Interviewer: The target is FAD assembly factor SdhE: MDQREEWNRAKWASRRGLLELDLLLAPFVTEAFLELNAVLRQDYRELLFQDDQDLMEWIMGRSAITENRFLPVIEEIRRFHGIGA

The starting nanobody, numbered sequentially along its chain, is: EVQLVESGGGLVQPGGSLTLSCAASGFIYKIIIMAWYRQAPGKKRELVAGIIKTGFAKYMDSVKGRFTISRDNAKNSVYLQMNSLRAEDTAVYYCATIYLGYDSSRGRYEVFDLWGQGTLVTVSS

This is the structural model for those sequences.
């Protein structure tokens, strides 16, 4: 997949009905997605199939994520917003 | 203890303007999101607008073009400029924040939600 097409699909999938989540994901995908390695970019795109409330709780650190493969990309989102170490 | 203090509510005629202000006080390591919510009688509380530290902002559809959220990072403050007010904008407006603070019971930084007590905006002729 062309990296520009991958980025466009990620940007579209990052638009959410929960506005709080939209505030977190839109700047991340715009400014940080292309700097991720290919594994993390794929994990981000797969993460976006999860429900908005689950995503919100995982990013905020209020619930344990159920699938460990998403931990690194959740940490990248958290780092972007200064939440994680 | 972290507190949010809202001000600026009141009675205004349709088409009028108000500016709401909210200041966070106490120790906050980092503010992640500041937002305004509103709740009209008999309605669910709804997010009106939110903003992150870089100035990136989002609005509910019904207020786009009429309301502007802004923040002063040095003062840990957020403002809501409300123009072209309508009767359906009548509500109690709540300032809210998602912030990173120190949790002494756990000995680490955690993400917290905090809500103000609310300020009433009434739009009536």
């Amino acid at each position: 997949m062309d990296q520009r097409e991958e980025w466009n699909r990620a940007k579209w999938a990052s638009r959410r009905g929960l506005l709080e989540l939209d505030l977190l994901l839109a700047p991340f995908v715009t400014e940080a997605f292309l700097e991720l390695n290919a594994v993390l970019r794929q994990d981000y795109r797969e993460l976006l199939f999860q429900d908005d409330q689950d995503l919100m709780e995982w990013i905020m650190g209020r619930s344990a994520i159920t699938e460990n493969r998403f931990l690194p990309v959740i940490e990248e989102i958290r780092r972007f917003h200064g939440i994680g170490a | 203890e972290v507190q949010l203090v809202e001000s600026g509510g009141g009675l205004v005629q349709p088409g009028g303007s108000l500016t709401l202000s909210c200041a966070a006080s106490g120790f906050i390591y980092k503010i992640i999101i500041m937002a305004w919510y509103r709740q009209a009688p008999g309605k669910k509380r709804e997010l009106v607008a939110g903003i992150i530290k870089t100035g990136f902002a989002k609005y509910m559809d019904s207020v786009k073009g009429r309301f502007t959220i802004s923040r002063d990072n040095a003062k840990n403050s957020v403002y809501l400029q409300m123009n072209s007010l309508r009767a359906e904008d009548t509500a109690v407006y709540y300032c809210a924040t998602i912030y990173l603070g120190y949790d002494s019971s756990r000995g680490r930084y955690e993400v917290f939600d905090l809500w103000g007590q609310g300020t009433l905006v009434t739009v009536s002729s």

Designer: Every structure and binding outcome here comes from computation, not measurement.

Interviewer: Binder I32 rests against target I83. Is it fair to say that I to L at position 32 outperforms the starting design?

Designer: No, predicted performance is on par, so the start remains the running best. Leucine keeps that contact. Binder K30 and L100 gain contacts around target H81 to I83, while binder F56 loses target P27.

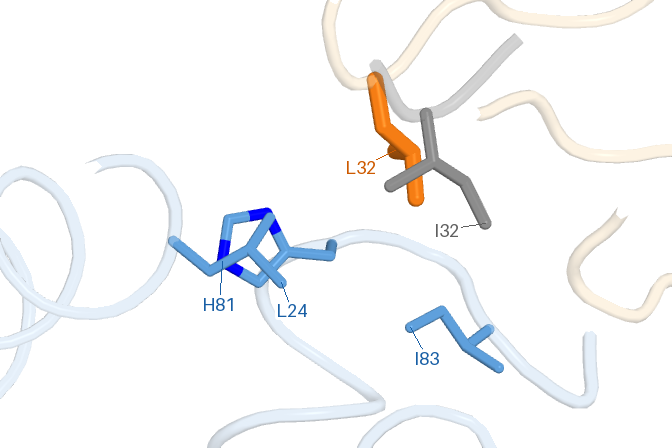
I to L at position 32, with the old side chain gray, the new one orange, and target L24, H81 and I83 blue. Each close-up shows one of several predicted models, with close polar atoms joined by dashes; a bond that most other predictions lack is treated as absent in the text.

Interviewer: Binder I52 lies against target L23 and P27. With I to T at position 52, would the complex be more or less stable?

Designer: Less stable, in the prediction, and no reliable pose emerges. Threonine is smaller and more polar, so it probably covers that nonpolar patch poorly.

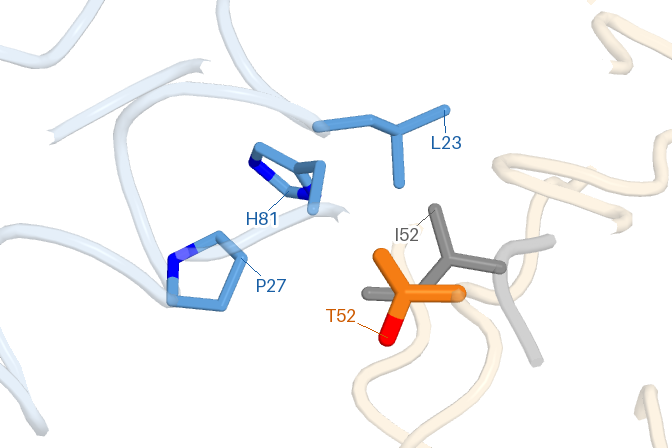
I to T at position 52, beside target L23, P27 and H81.

Interviewer: Binder K30 touches target G82. What is the impact of K to N at position 30 together with I to T at position 52?

Designer: Predicted binding strength decreases, and the binder's placement is uncertain. The threonine alone already costs something, so asparagine's effect is unclear.

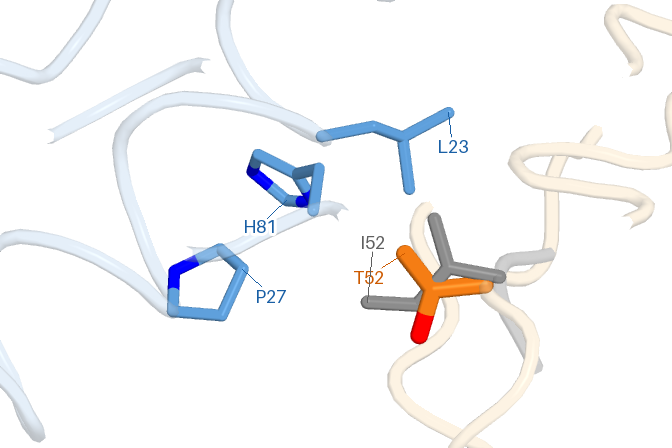
I to T at position 52 in this variant, with target L23, P27 and H81.

Interviewer: Binder A57 grazes target L23. What would you expect from A to P at position 57 plus I to T at position 52?

Designer: Probably much weaker binding, with no dependable pose. The loss exceeds that with threonine alone, perhaps because proline constrains the loop carrying binder F56.

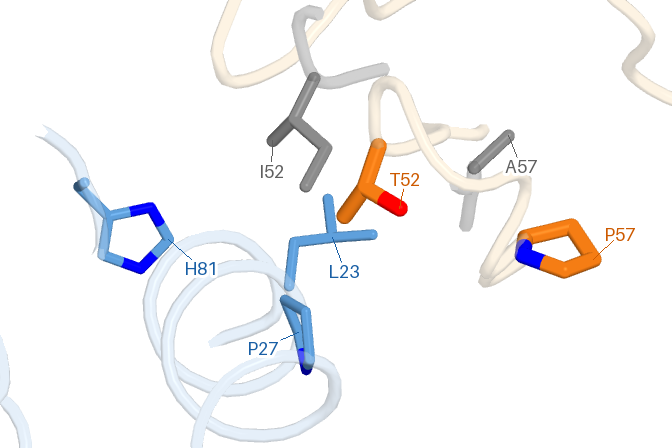
I to T at position 52 and A to P at position 57, with target L23, P27 and H81.

Interviewer: Binder F112 only brushes target R62. Is F to Y at position 112 predicted to bind more strongly?

Designer: No, it appears comparable. Tyrosine makes no lasting target contact, so its added hydroxyl seems to have little to offer.

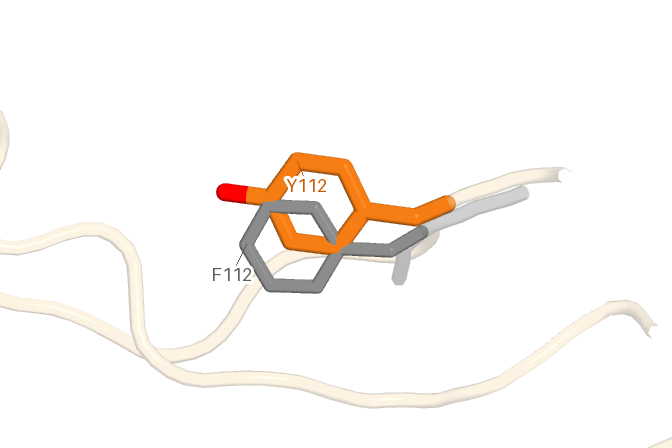
F to Y at position 112, with no target residue close enough to draw.

Interviewer: Binder Y59 just reaches target L19. Does Y to F at position 59 outperform the running best?

Designer: No, they are modelled as on par. Phenylalanine has no consistent target contact, and the hydroxyl looks dispensable.

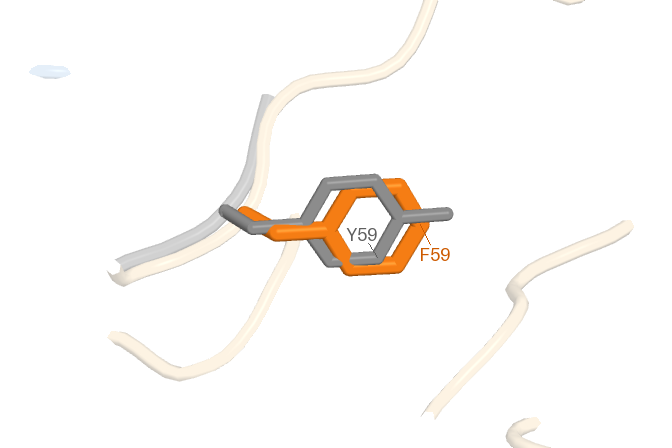
Y to F at position 59, with no target residue near enough to show.

Interviewer: Binder I51 skims target L23. Would I to L at position 51 with I to T at position 52 make the complex more or less stable?

Designer: Less stable, by prediction. Leucine has no persistent contact, and threonine hardly reaches target L23 and P27. That fits the idea that position 52 needs nonpolar bulk.

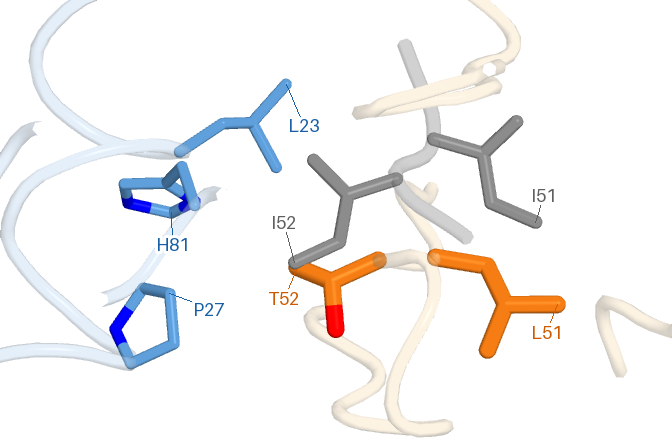
I to L at position 51 and I to T at position 52, with target L23, P27 and H81.

Interviewer: Binder F56 covers target L23, A26 and P27. How does F to M at position 56 affect binding?

Designer: Computed binding strength falls sharply, leaving no trustworthy pose. Methionine is also nonpolar, so this helical surface may need the broad, rigid ring.

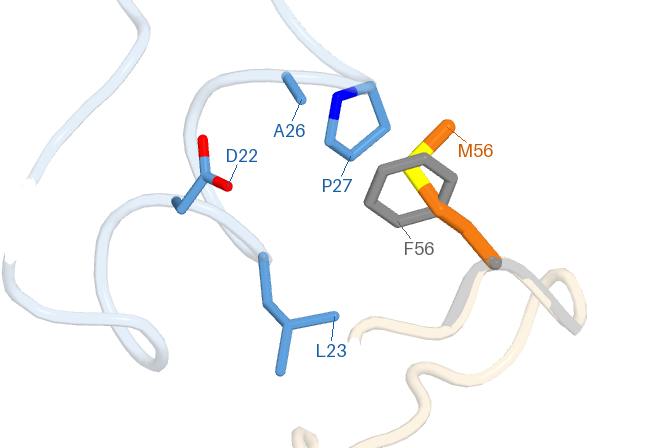
F to M at position 56, with target D22, L23, A26 and P27.

Interviewer: Binder K30 touches target G82, while binder K58 meets target L23 and forms a salt bridge with target D22. What do you expect from K to H at position 30 with K to R at position 58?

Designer: Stronger predicted binding, and this becomes the running best. Histidine keeps target G82 and adds a hydrogen bond to the backbone of target H81. Arginine keeps the salt bridge and the target L23 contact. The new bond or arginine's broader charged group could help, but neither mutation is tested alone.

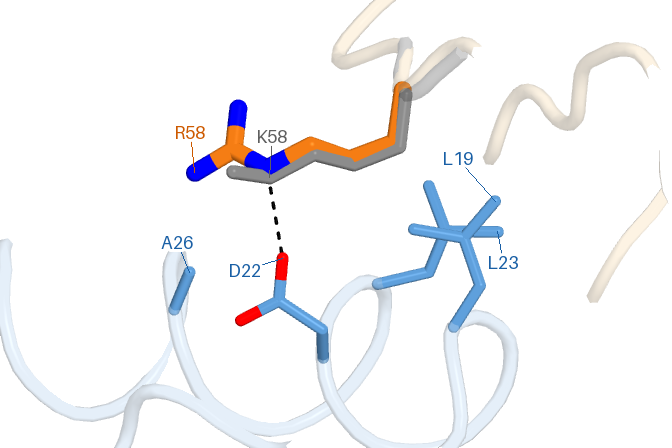
K to R at position 58, with target L19, D22, L23 and A26.

Interviewer: With both carried forward, binder Y59 still grazes target L19. Is Y to R at position 59 predicted to bind more strongly?

Designer: No, it looks comparable. Like phenylalanine, arginine finds no steady partner, suggesting this position is peripheral.

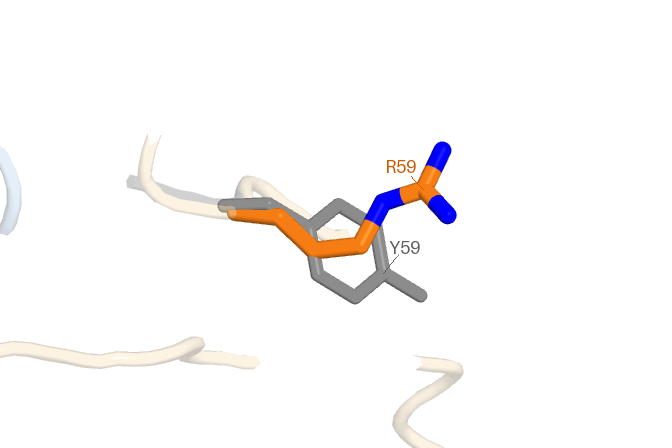
Y to R at position 59, with no target residue within drawing range.

Interviewer: Binder I33 nestles against target E20, L23 and L24. Does I to A at position 33 beat the running best?

Designer: No, it is predicted to underperform badly, without a reliable pose. Alanine's lone methyl probably leaves a gap against those three residues.

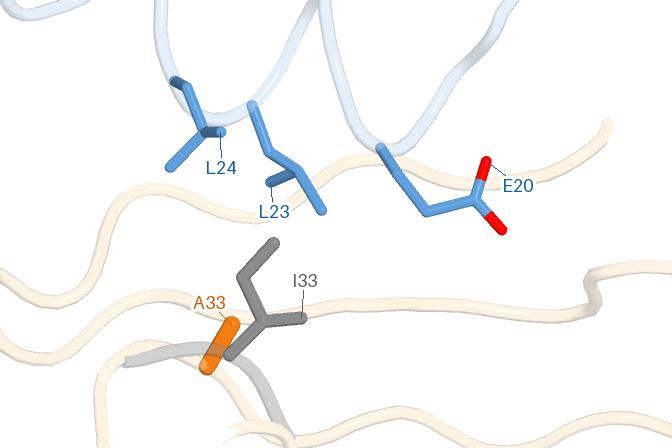
I to A at position 33, laid onto the earlier design's pose, with target E20, L23 and L24.

Interviewer: Binder G50 scarcely meets target L23, and binder V111 sits on target M60. How stable is the complex with G to W at position 50 and V to Q at position 111?

Designer: Far less stable in the model, with no convincing placement. Tryptophan may crowd the interface, and polar glutamine may suit methionine poorly. Their effects cannot be separated.

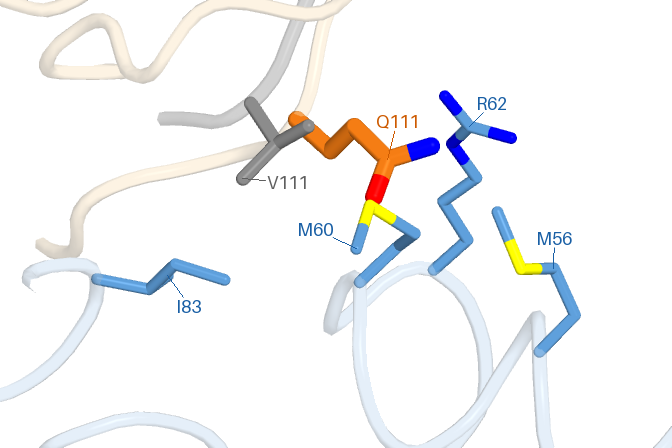
V to Q at position 111, laid onto the earlier design's pose, with target M56, M60, R62 and I83.

Interviewer: Binder Y29 has no regular target contact, while binder R58 pairs with target D22 and touches target L23. What is the impact of Y to V at position 29 with R to E at position 58?

Designer: Predicted binding strength decreases. Valine stays unengaged, and glutamate keeps target L23 but bridges to target R15 instead. Binder I52 and I98 pick up target H81 and M60, respectively. Putting a negative charge near target D22 is the likely cost, though valine could contribute.

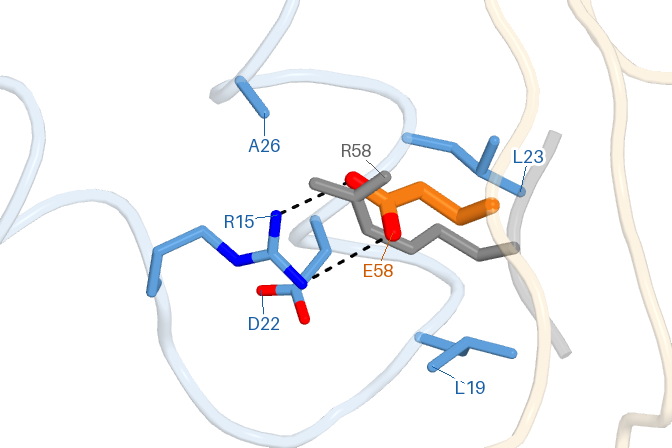
R to E at position 58, with target R15, L19, D22, L23 and A26.

Interviewer: Binder S105 makes no sustained target contact. What should S to R at position 105 do, if anything?

Designer: Probably nothing, by the prediction. Arginine also stays unengaged, so its charge apparently finds no partner.

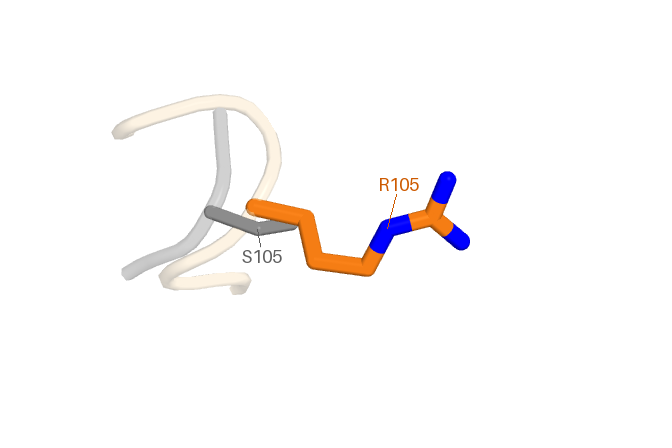
S to R at position 105, with no target residue close enough to appear.

Interviewer: Binder R58 has its salt bridge to target D22. Is R to Y at position 58 predicted to bind more strongly?

Designer: No, it appears to bind far more weakly. Tyrosine lies against target L23 and A26, binder F56 trades target L23 for T30, and binder I98 gains target M60. Having no salt bridge here and disturbing binder F56 may explain the large loss.

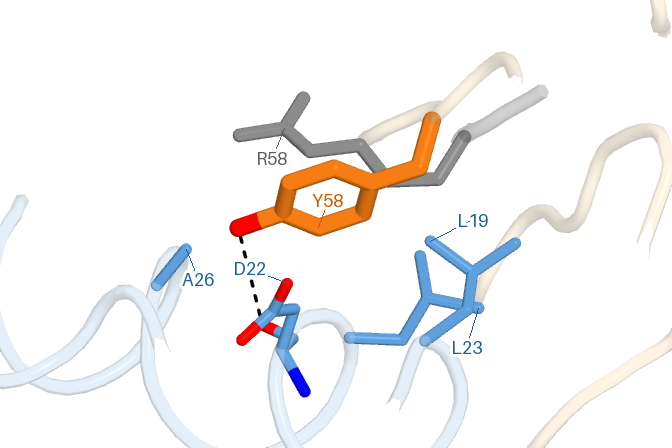
R to Y at position 58, with target L19, D22, L23 and A26.

Interviewer: Binder I51 skims target L23, and binder I52 spans target L23 and P27. Does I to A at position 51 with I to V at position 52 outperform the running best?

Designer: No, it is predicted to underperform. Alanine still grazes target L23, and valine keeps that residue but loses target P27. Binder H30 gains a hydrogen bond to the backbone of target G82, and binder I98 meets target M60. Valine may be too short, although alanine could share the blame.

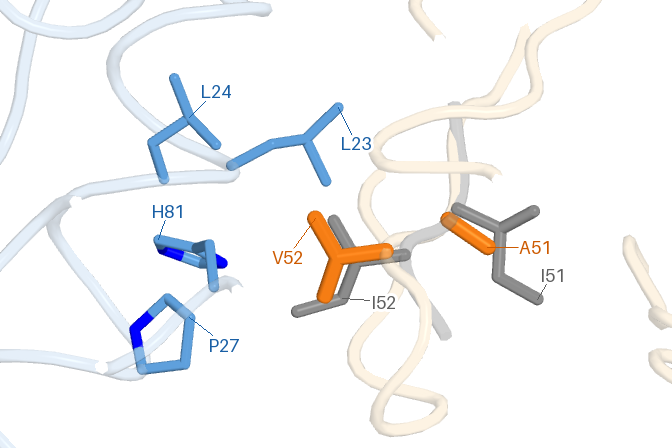
I to A at position 51 and I to V at position 52, with target L23, L24, P27 and H81.

Interviewer: Given binder I51's faint contact with target L23, would I to F at position 51 make the complex more or less stable?

Designer: More stable, as modelled, making this the running best. Phenylalanine still only brushes target L23, while binder Y37 now packs against target E20. The effect may be indirect, since the ring's own contacts don't explain it.

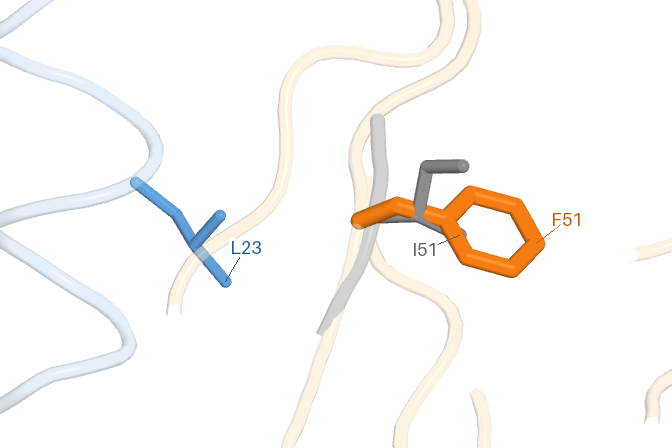
I to F at position 51, with target L23.

Interviewer: Which design is best overall?

Designer: The one carrying K to H at position 30, I to F at position 51 and K to R at position 58. It has a confidently modelled interface and is predicted to bind far better than the start: EVQLVESGGGLVQPGGSLTLSCAASGFIYHIIIMAWYRQAPGKKRELVAGFIKTGFARYMDSVKGRFTISRDNAKNSVYLQMNSLRAEDTAVYYCATIYLGYDSSRGRYEVFDLWGQGTLVTVSS

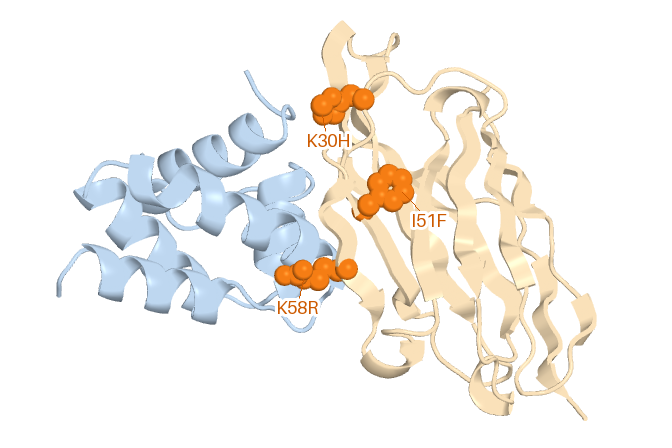
The final complex, with the target pale blue, the binder pale orange and side chains that differ from the start as orange spheres.

Interviewer: What does this target want from a binder?

Designer: The predictions favor nonpolar bulk around target L23, L24, A26 and P27, supplied by isoleucines at binder positions 33 and 52 and phenylalanine at 56. They also favor a positive side chain at 58 facing target D22, with arginine doing best alongside histidine at 30, and phenylalanine at 51.

Around that core, binder Y37 hydrogen-bonds to target E20, binder L47 covers target L19 and E20, and binder D113 pairs with target R62, though none of these is varied. Binder I32 and V111 provide nonpolar contact with target M60. The substitutions at binder positions 32, 59, 105 and 112 make little predicted difference.

The predictions argue against shrinking binder positions 33 or 52, removing the ring at 56, or losing the positive charge at 58. Proline at 57, tryptophan at 50 and glutamine at 111 also look risky, though each appears only alongside another mutation.